# Mutating a nanobody against YoqJ

The target is the phage-like protein YoqJ from Oscillospiraceae.

Target sequence: MGGVYVSGVCFTGHRSIKEPLSNLYRRLDRAIEKAVTDYKAMDFYVGGAVGFDMIAALRVLRLKKKYGSVHLHLVLPCPIPEMVIKWSDEDKAVFDDILNRADSITVISDRYYDGCMKDRNQRLVDLADTLCICYWNENDNRSGTGQTVRMAERKGIKICNLYKTPTIYK

Starting nanobody, numbered sequentially along the chain: EVQLVESGGGVVQPGGSLRLSCVASRIIVTLELIAWYRQTPGNQRDWLATISRKGRTFYADSVKGRFTVSRDNAKNTVYLQMNSLRPEDTALYYCRDYRNDYWGQGTLVTVSS

A model of the two together, with the target as the first chain:
Amino acid sequence: MGGVYVSGVCFTGHRSIKEPLSNLYRRLDRAIEKAVTDYKAMDFYVGGAVGFDMIAALRVLRLKKKYGSVHLHLVLPCPIPEMVIKWSDEDKAVFDDILNRADSITVISDRYYDGCMKDRNQRLVDLADTLCICYWNENDNRSGTGQTVRMAERKGIKICNLYKTPTIYK
Amino acid sequence: EVQLVESGGGVVQPGGSLRLSCVASRIIVTLELIAWYRQTPGNQRDWLATISRKGRTFYADSVKGRFTVSRDNAKNTVYLQMNSLRPEDTALYYCRDYRNDYWGQGTLVTVSS
Repeated sequence: MGGVYVSGVCFTGHRSIKEPLSNLYRRLDRAIEKAVTDYKAMDFYVGGAVGFDMIAALRVLRLKKKYGSVHLHLVLPCPIPEMVIKWSDEDKAVFDDILNRADSITVISDRYYDGCMKDRNQRLVDLADTLCICYWNENDNRSGTGQTVRMAERKGIKICNLYKTPTIYK
Repeated sequence: EVQLVESGGGVVQPGGSLRLSCVASRIIVTLELIAWYRQTPGNQRDWLATISRKGRTFYADSVKGRFTVSRDNAKNTVYLQMNSLRPEDTALYYCRDYRNDYWGQGTLVTVSS
């Protein structure tokens, strides 16, 4: 019961997006939809950080309208007040919408501590069994994104890195 | 191609009011999470307010108390009511849909002194 189509996808990516968002949205939508249609993915796990995480959450929520089996799960490193302390009011407004529409929220620690982001990233990878969709500049090997991608690689799940924009000739 | 369309801009005296509207270019597109921005010449775009599908509102400190964002879901329209306008509110005003990365072309508001 339920074992034929159980599949989890996690997301990780940089906080800064250096390209037009419409281009990233197109690639991200394609990756999420392929996960649903080809891998029967149902559960999508996002860390809740500003940047790629919020974009991924918004795109998953959009695809829920088309695919009723799609669920958005937030995995947060610490309580929301501590997490958002330095966020802009605009980012808080977007996050509020995501919080109200997510299917689940998990907070892995009852307080902030050094390393809670890394522990949250490990939890995202632990929950994924099919695919890690990322936005990672591979020249930045010291980023938290790179750490999470390497965790996923060690687990043997597939990596879909959206950072590299294909060169298109006429 | 979906775009947002702003309207309601114009010239107004200091202390006056205007109501801006934001609609989608296609009737089938539902406005979801909508923000208003403004931009003056030579400056970066400033976020003003955001409204969710359910009507929760968020405001920048610079406009809180003077501007009100609202929506009419039956008309699929988001509004920005601007009261007590000042010359420094003169700008090109844009709406943005966060979920679909749709933007409008902007509507010009001029507060003449």

All structures and binding changes here come from computation, not measurement.

## Round 1: Y98M+D101I

If Y98M+D101I is introduced, the predicted verdict is weaker binding. In the binder's CDR3, Y98 packs against target E90 and V94 and hydrogen-bonds to E90, while D101 hydrogen-bonds to the backbone of target S22. Neither replacement side chain suits those polar roles, but the mutant has no reliable pose and the blame cannot be divided.

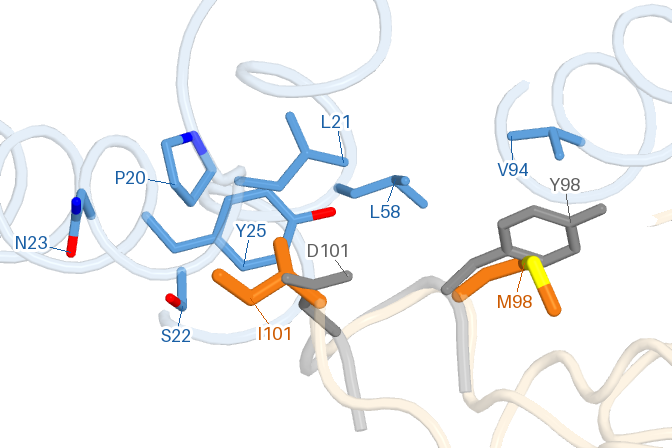
Y98M+D101I overlaid on the earlier pose near target S22, Y25 and V94, with old side chains gray, new ones orange and target residues blue. Dashes in these pictures mark polar contacts in a single prediction; the description keeps to bonds found in a majority of the models.

## Round 2: F58V

Modelled binding after F58V is weaker. The CDR2 phenylalanine lies against target A93 and D96. Valine is hydrophobic too, but probably too short to cover that helical surface, though the mutant's placement is too uncertain to check.

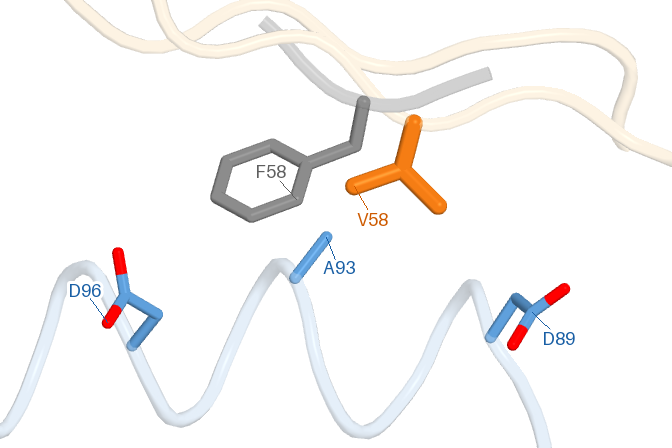
F58V beside target D89, A93 and D96.

## Round 3: L33N

With L33N, the binder is predicted to hold the target more loosely. L33 in CDR1 packs against target V94 and D97. No trustworthy complex emerges with asparagine, whose polar amide is presumably a poor partner for the valine.

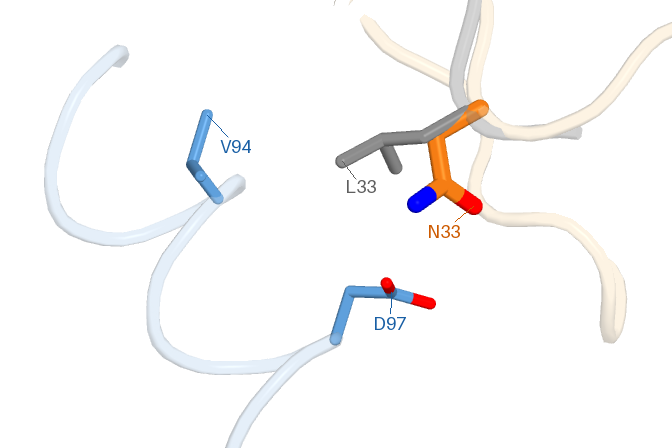
L33N overlaid on the earlier pose, with target V94 and D97.

## Round 4: Y59W+Y98F

If Y59W+Y98F goes in, binding is expected to suffer. Binder Y59 in CDR2 only grazes target D89, and tryptophan adds bulk there. Phenylalanine at 98 lacks the hydroxyl for bonding to target E90. The pose is unresolved, and either mutation could be responsible.

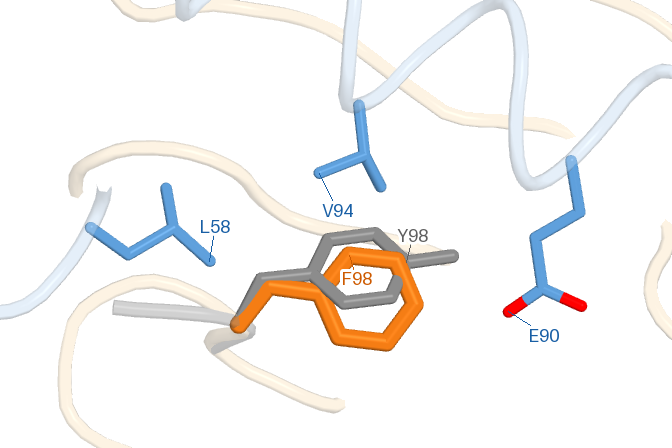
Y98F overlaid on the earlier pose, with target L58, E90 and V94.

## Round 5: N100S

Predicted binding after N100S is about the same. The CDR3 asparagine hydrogen-bonds to target R62, whereas the shorter serine just brushes target R59 and R62. That bond appears dispensable, and the starting design remains the incumbent.

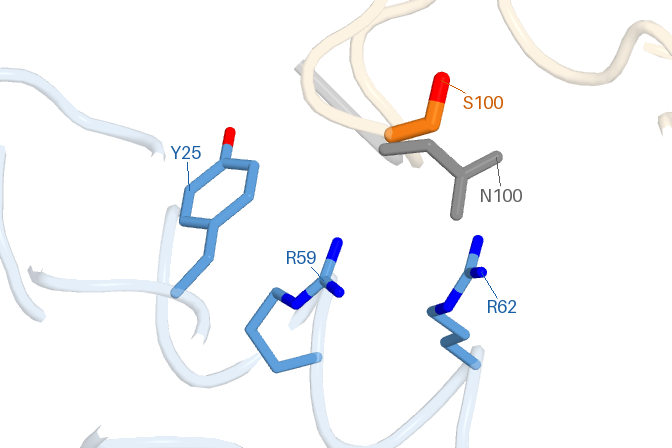
N100S with target Y25, R59 and R62.

## Round 6: T30R+K54E

With T30R+K54E, the modelled binder grips far more tightly, and this becomes the incumbent. Position 30 in CDR1 makes no steady contact before or after. In CDR2, K54 has none either, but E54 forms a salt bridge with target R101, despite also approaching the acidic D97.

Elsewhere, binder R56 gains packing on target D96, and binder R53 no longer crowds the like-charged target K65. The bridge from binder R96 to target E90 disappears, as does the bond from binder D101 to target S22. The charge reversal at 54 is a plausible cause of the gain, but the mutations arrive together.

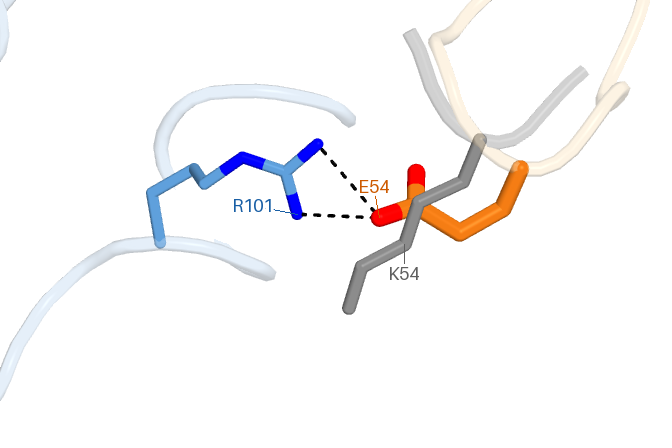
K54E with target R101.

## Round 7: F58Q

If F58Q is introduced, the prediction is a large impairment. Glutamine still touches target A93, but trades packing on D96 for a hydrogen bond. Binder R56 also loses its packing on target D96, and binder R99 its bridge to target D97. A hydrogen bond seems a poor substitute for the flat nonpolar ring.

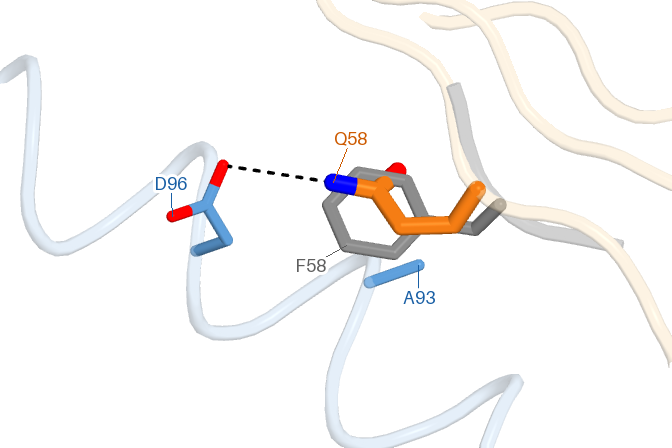
F58Q with target A93 and D96.

## Round 8: E54N

Computed binding after E54N is far weaker. Neutral asparagine makes no steady contact, so the bridge to target R101 is gone. Binder E32 pairs with that arginine instead, and CDR3 gains contacts with target L21 and Y25, without making up the loss. Since binder R30 is still present, this supports an important role for the acid at 54.

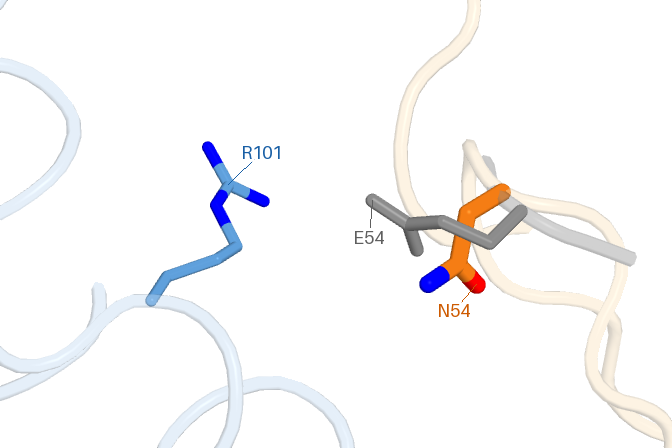
E54N with target R101.

## Round 9: E32P

With E32P, the binder is expected to attach far more loosely. E32 in CDR1 forms a salt bridge with target K65. Proline removes the charge and restricts the backbone. Either could matter, and there is no dependable pose to tell them apart.

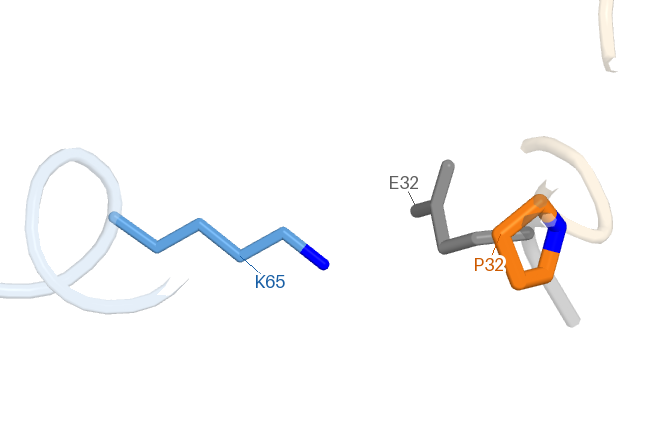
E32P with target K65.

## Round 10: F58Y+Y59W

If F58Y+Y59W is made, modelled binding declines. Tyrosine keeps the packing on target A93 and D96 and adds a hydrogen bond to D96, while tryptophan, like its predecessor, only skims target D89. Binder R56 and R99 lose the same contacts as with F58Q, so a polar group at 58 may disturb its neighbours. However, Y59W has now appeared in two weaker designs and could contribute.

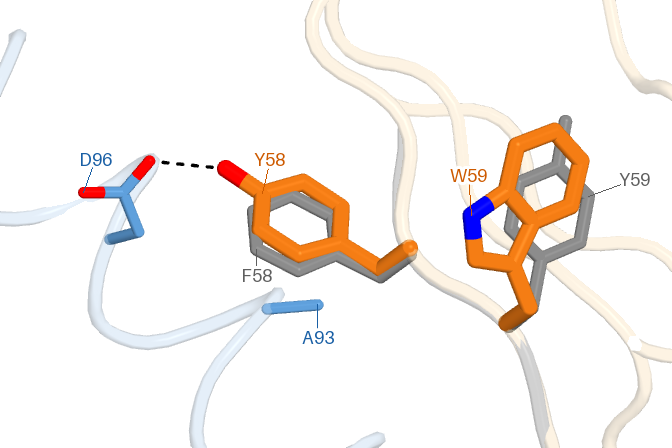
F58Y+Y59W with target A93 and D96.

## Round 11: R96Y

Predicted binding after R96Y is stronger, making this the incumbent. The CDR3 arginine hydrogen-bonds to target Y25, which the tyrosine hardly reaches. The contacts don't explain the gain. Shedding a positive charge opposite an arginine-rich target surface might help, but that is a guess.

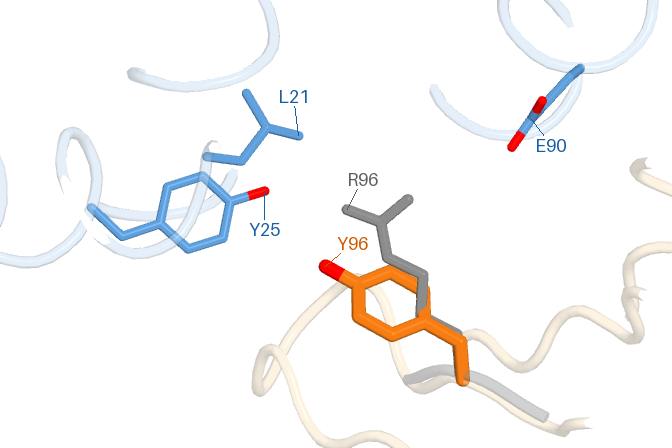
R96Y with target L21, Y25 and E90.

## Round 12: R99N

With R99N, the binder is predicted to hold about as well as the incumbent, which stays. R99 in CDR3 packs on target L58 and L61 and bridges to D97, but sits near the positive R101. Asparagine keeps only the backbone hydrogen bond to target R59.

Around it, binder E32 replaces E54 as the partner of target R101, and binder Y37 loses packing on target E90. Binder R56 and Y98 gain contacts with target N100 and Y25, respectively. These gains and the relieved repulsion may offset the losses.

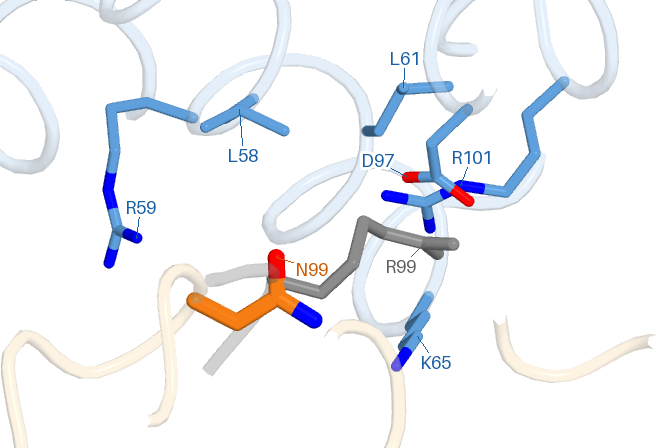
R99N with target L58, R59, L61, K65, D97 and R101.

## Round 13: R99Y

If R99Y is introduced, the computed verdict is improvement, and the mutation joins the incumbent. Tyrosine retains the packing on target L58 and L61, hydrogen-bonds to D97, and makes backbone hydrogen bonds with R62 as well as R59. Binder E32, R56 and Y98 gain the same contacts as with asparagine.

Both replacements remove the charge near target R101, but only tyrosine also covers the leucines, which likely explains the difference.

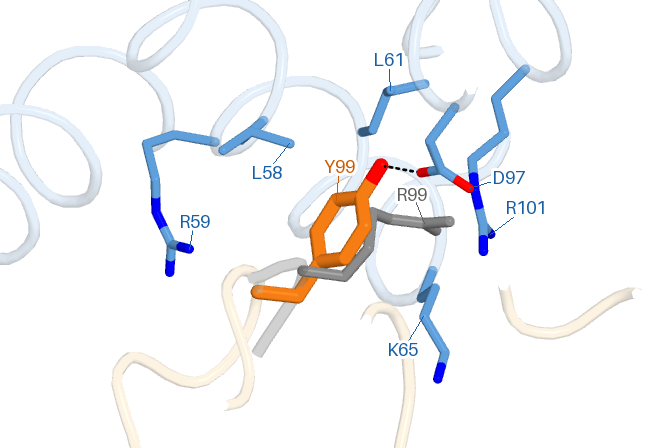
R99Y with target L58, R59, L61, K65, D97 and R101.

## Round 14: Y59V+Y96H

Expected binding after Y59V+Y96H is essentially unchanged, so the incumbent stands. Binder Y59 lightly touches target D89, and binder Y96 does the same with target L21 and Y25. Neither replacement keeps a steady contact, suggesting that these rings contribute little directly.

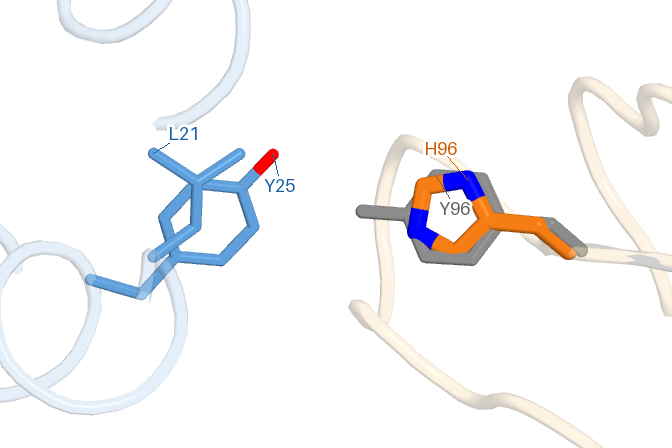
Y96H with target L21 and Y25.

## Round 15: Y98F

With Y98F, the modelled binder holds on much like the incumbent, and the mutation is not kept. Phenylalanine loses both the hydrogen bond and the packing with target E90, but retains V94 packing and the backbone bond to target Y25. Binder Y99 gains packing on target D97. The hydroxyl looks optional here, which casts suspicion on Y59W in round 4, although that background was different.

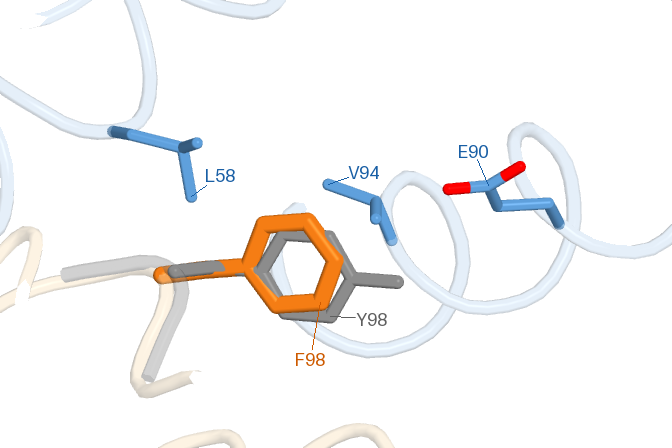
Y98F with target L58, E90 and V94.

## The resulting design

The best design comes from round 13 and carries T30R+K54E+R96Y+R99Y. It is predicted to bind far better than the start, with a confidently modelled interface.

Final sequence: EVQLVESGGGVVQPGGSLRLSCVASRIIVRLELIAWYRQTPGNQRDWLATISREGRTFYADSVKGRFTVSRDNAKNTVYLQMNSLRPEDTALYYCYDYYNDYWGQGTLVTVSS

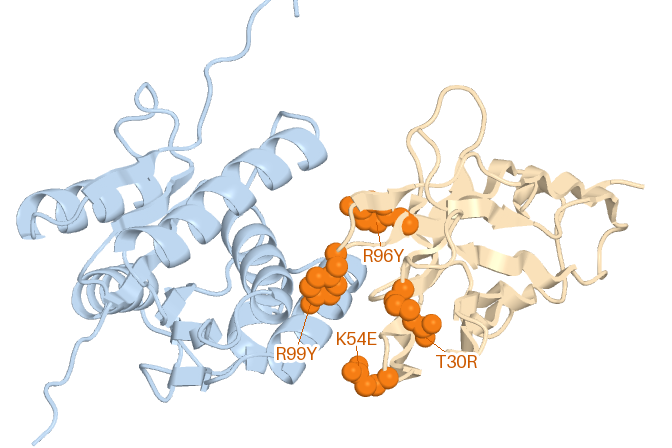
The final complex, with the target pale blue, the binder pale orange and the mutated side chains as orange spheres.

## What this target wants

The predictions favor nonpolar coverage of the target's helices: binder F58 over A93 and D96, binder L33 against V94 and D97, and an aromatic ring at binder 98 against V94. At binder 99 they favor tyrosine, which covers target L58 and L61 and bonds to D97 without adding positive charge. Framework Y37 and W47 pack on target E90, and binder R56 pairs with target D96, though none of these three is mutated.

They also favor glutamates at binder 32 and 54, near target K65 and R101. In the final model E32 bridges to both and E54 shows no steady bridge, so the benefit of E54 may be more broadly electrostatic. Tyrosine beats arginine at binder 96 for unclear reasons, and binder 100 tolerates serine.

The modelling argues against a small or polar residue at binder 58, asparagine at 33 or 54, proline at 32 and, less certainly, tryptophan at 59. An added hydrogen bond is not enough by itself, since both designs that gain one at 58 are predicted to bind more weakly.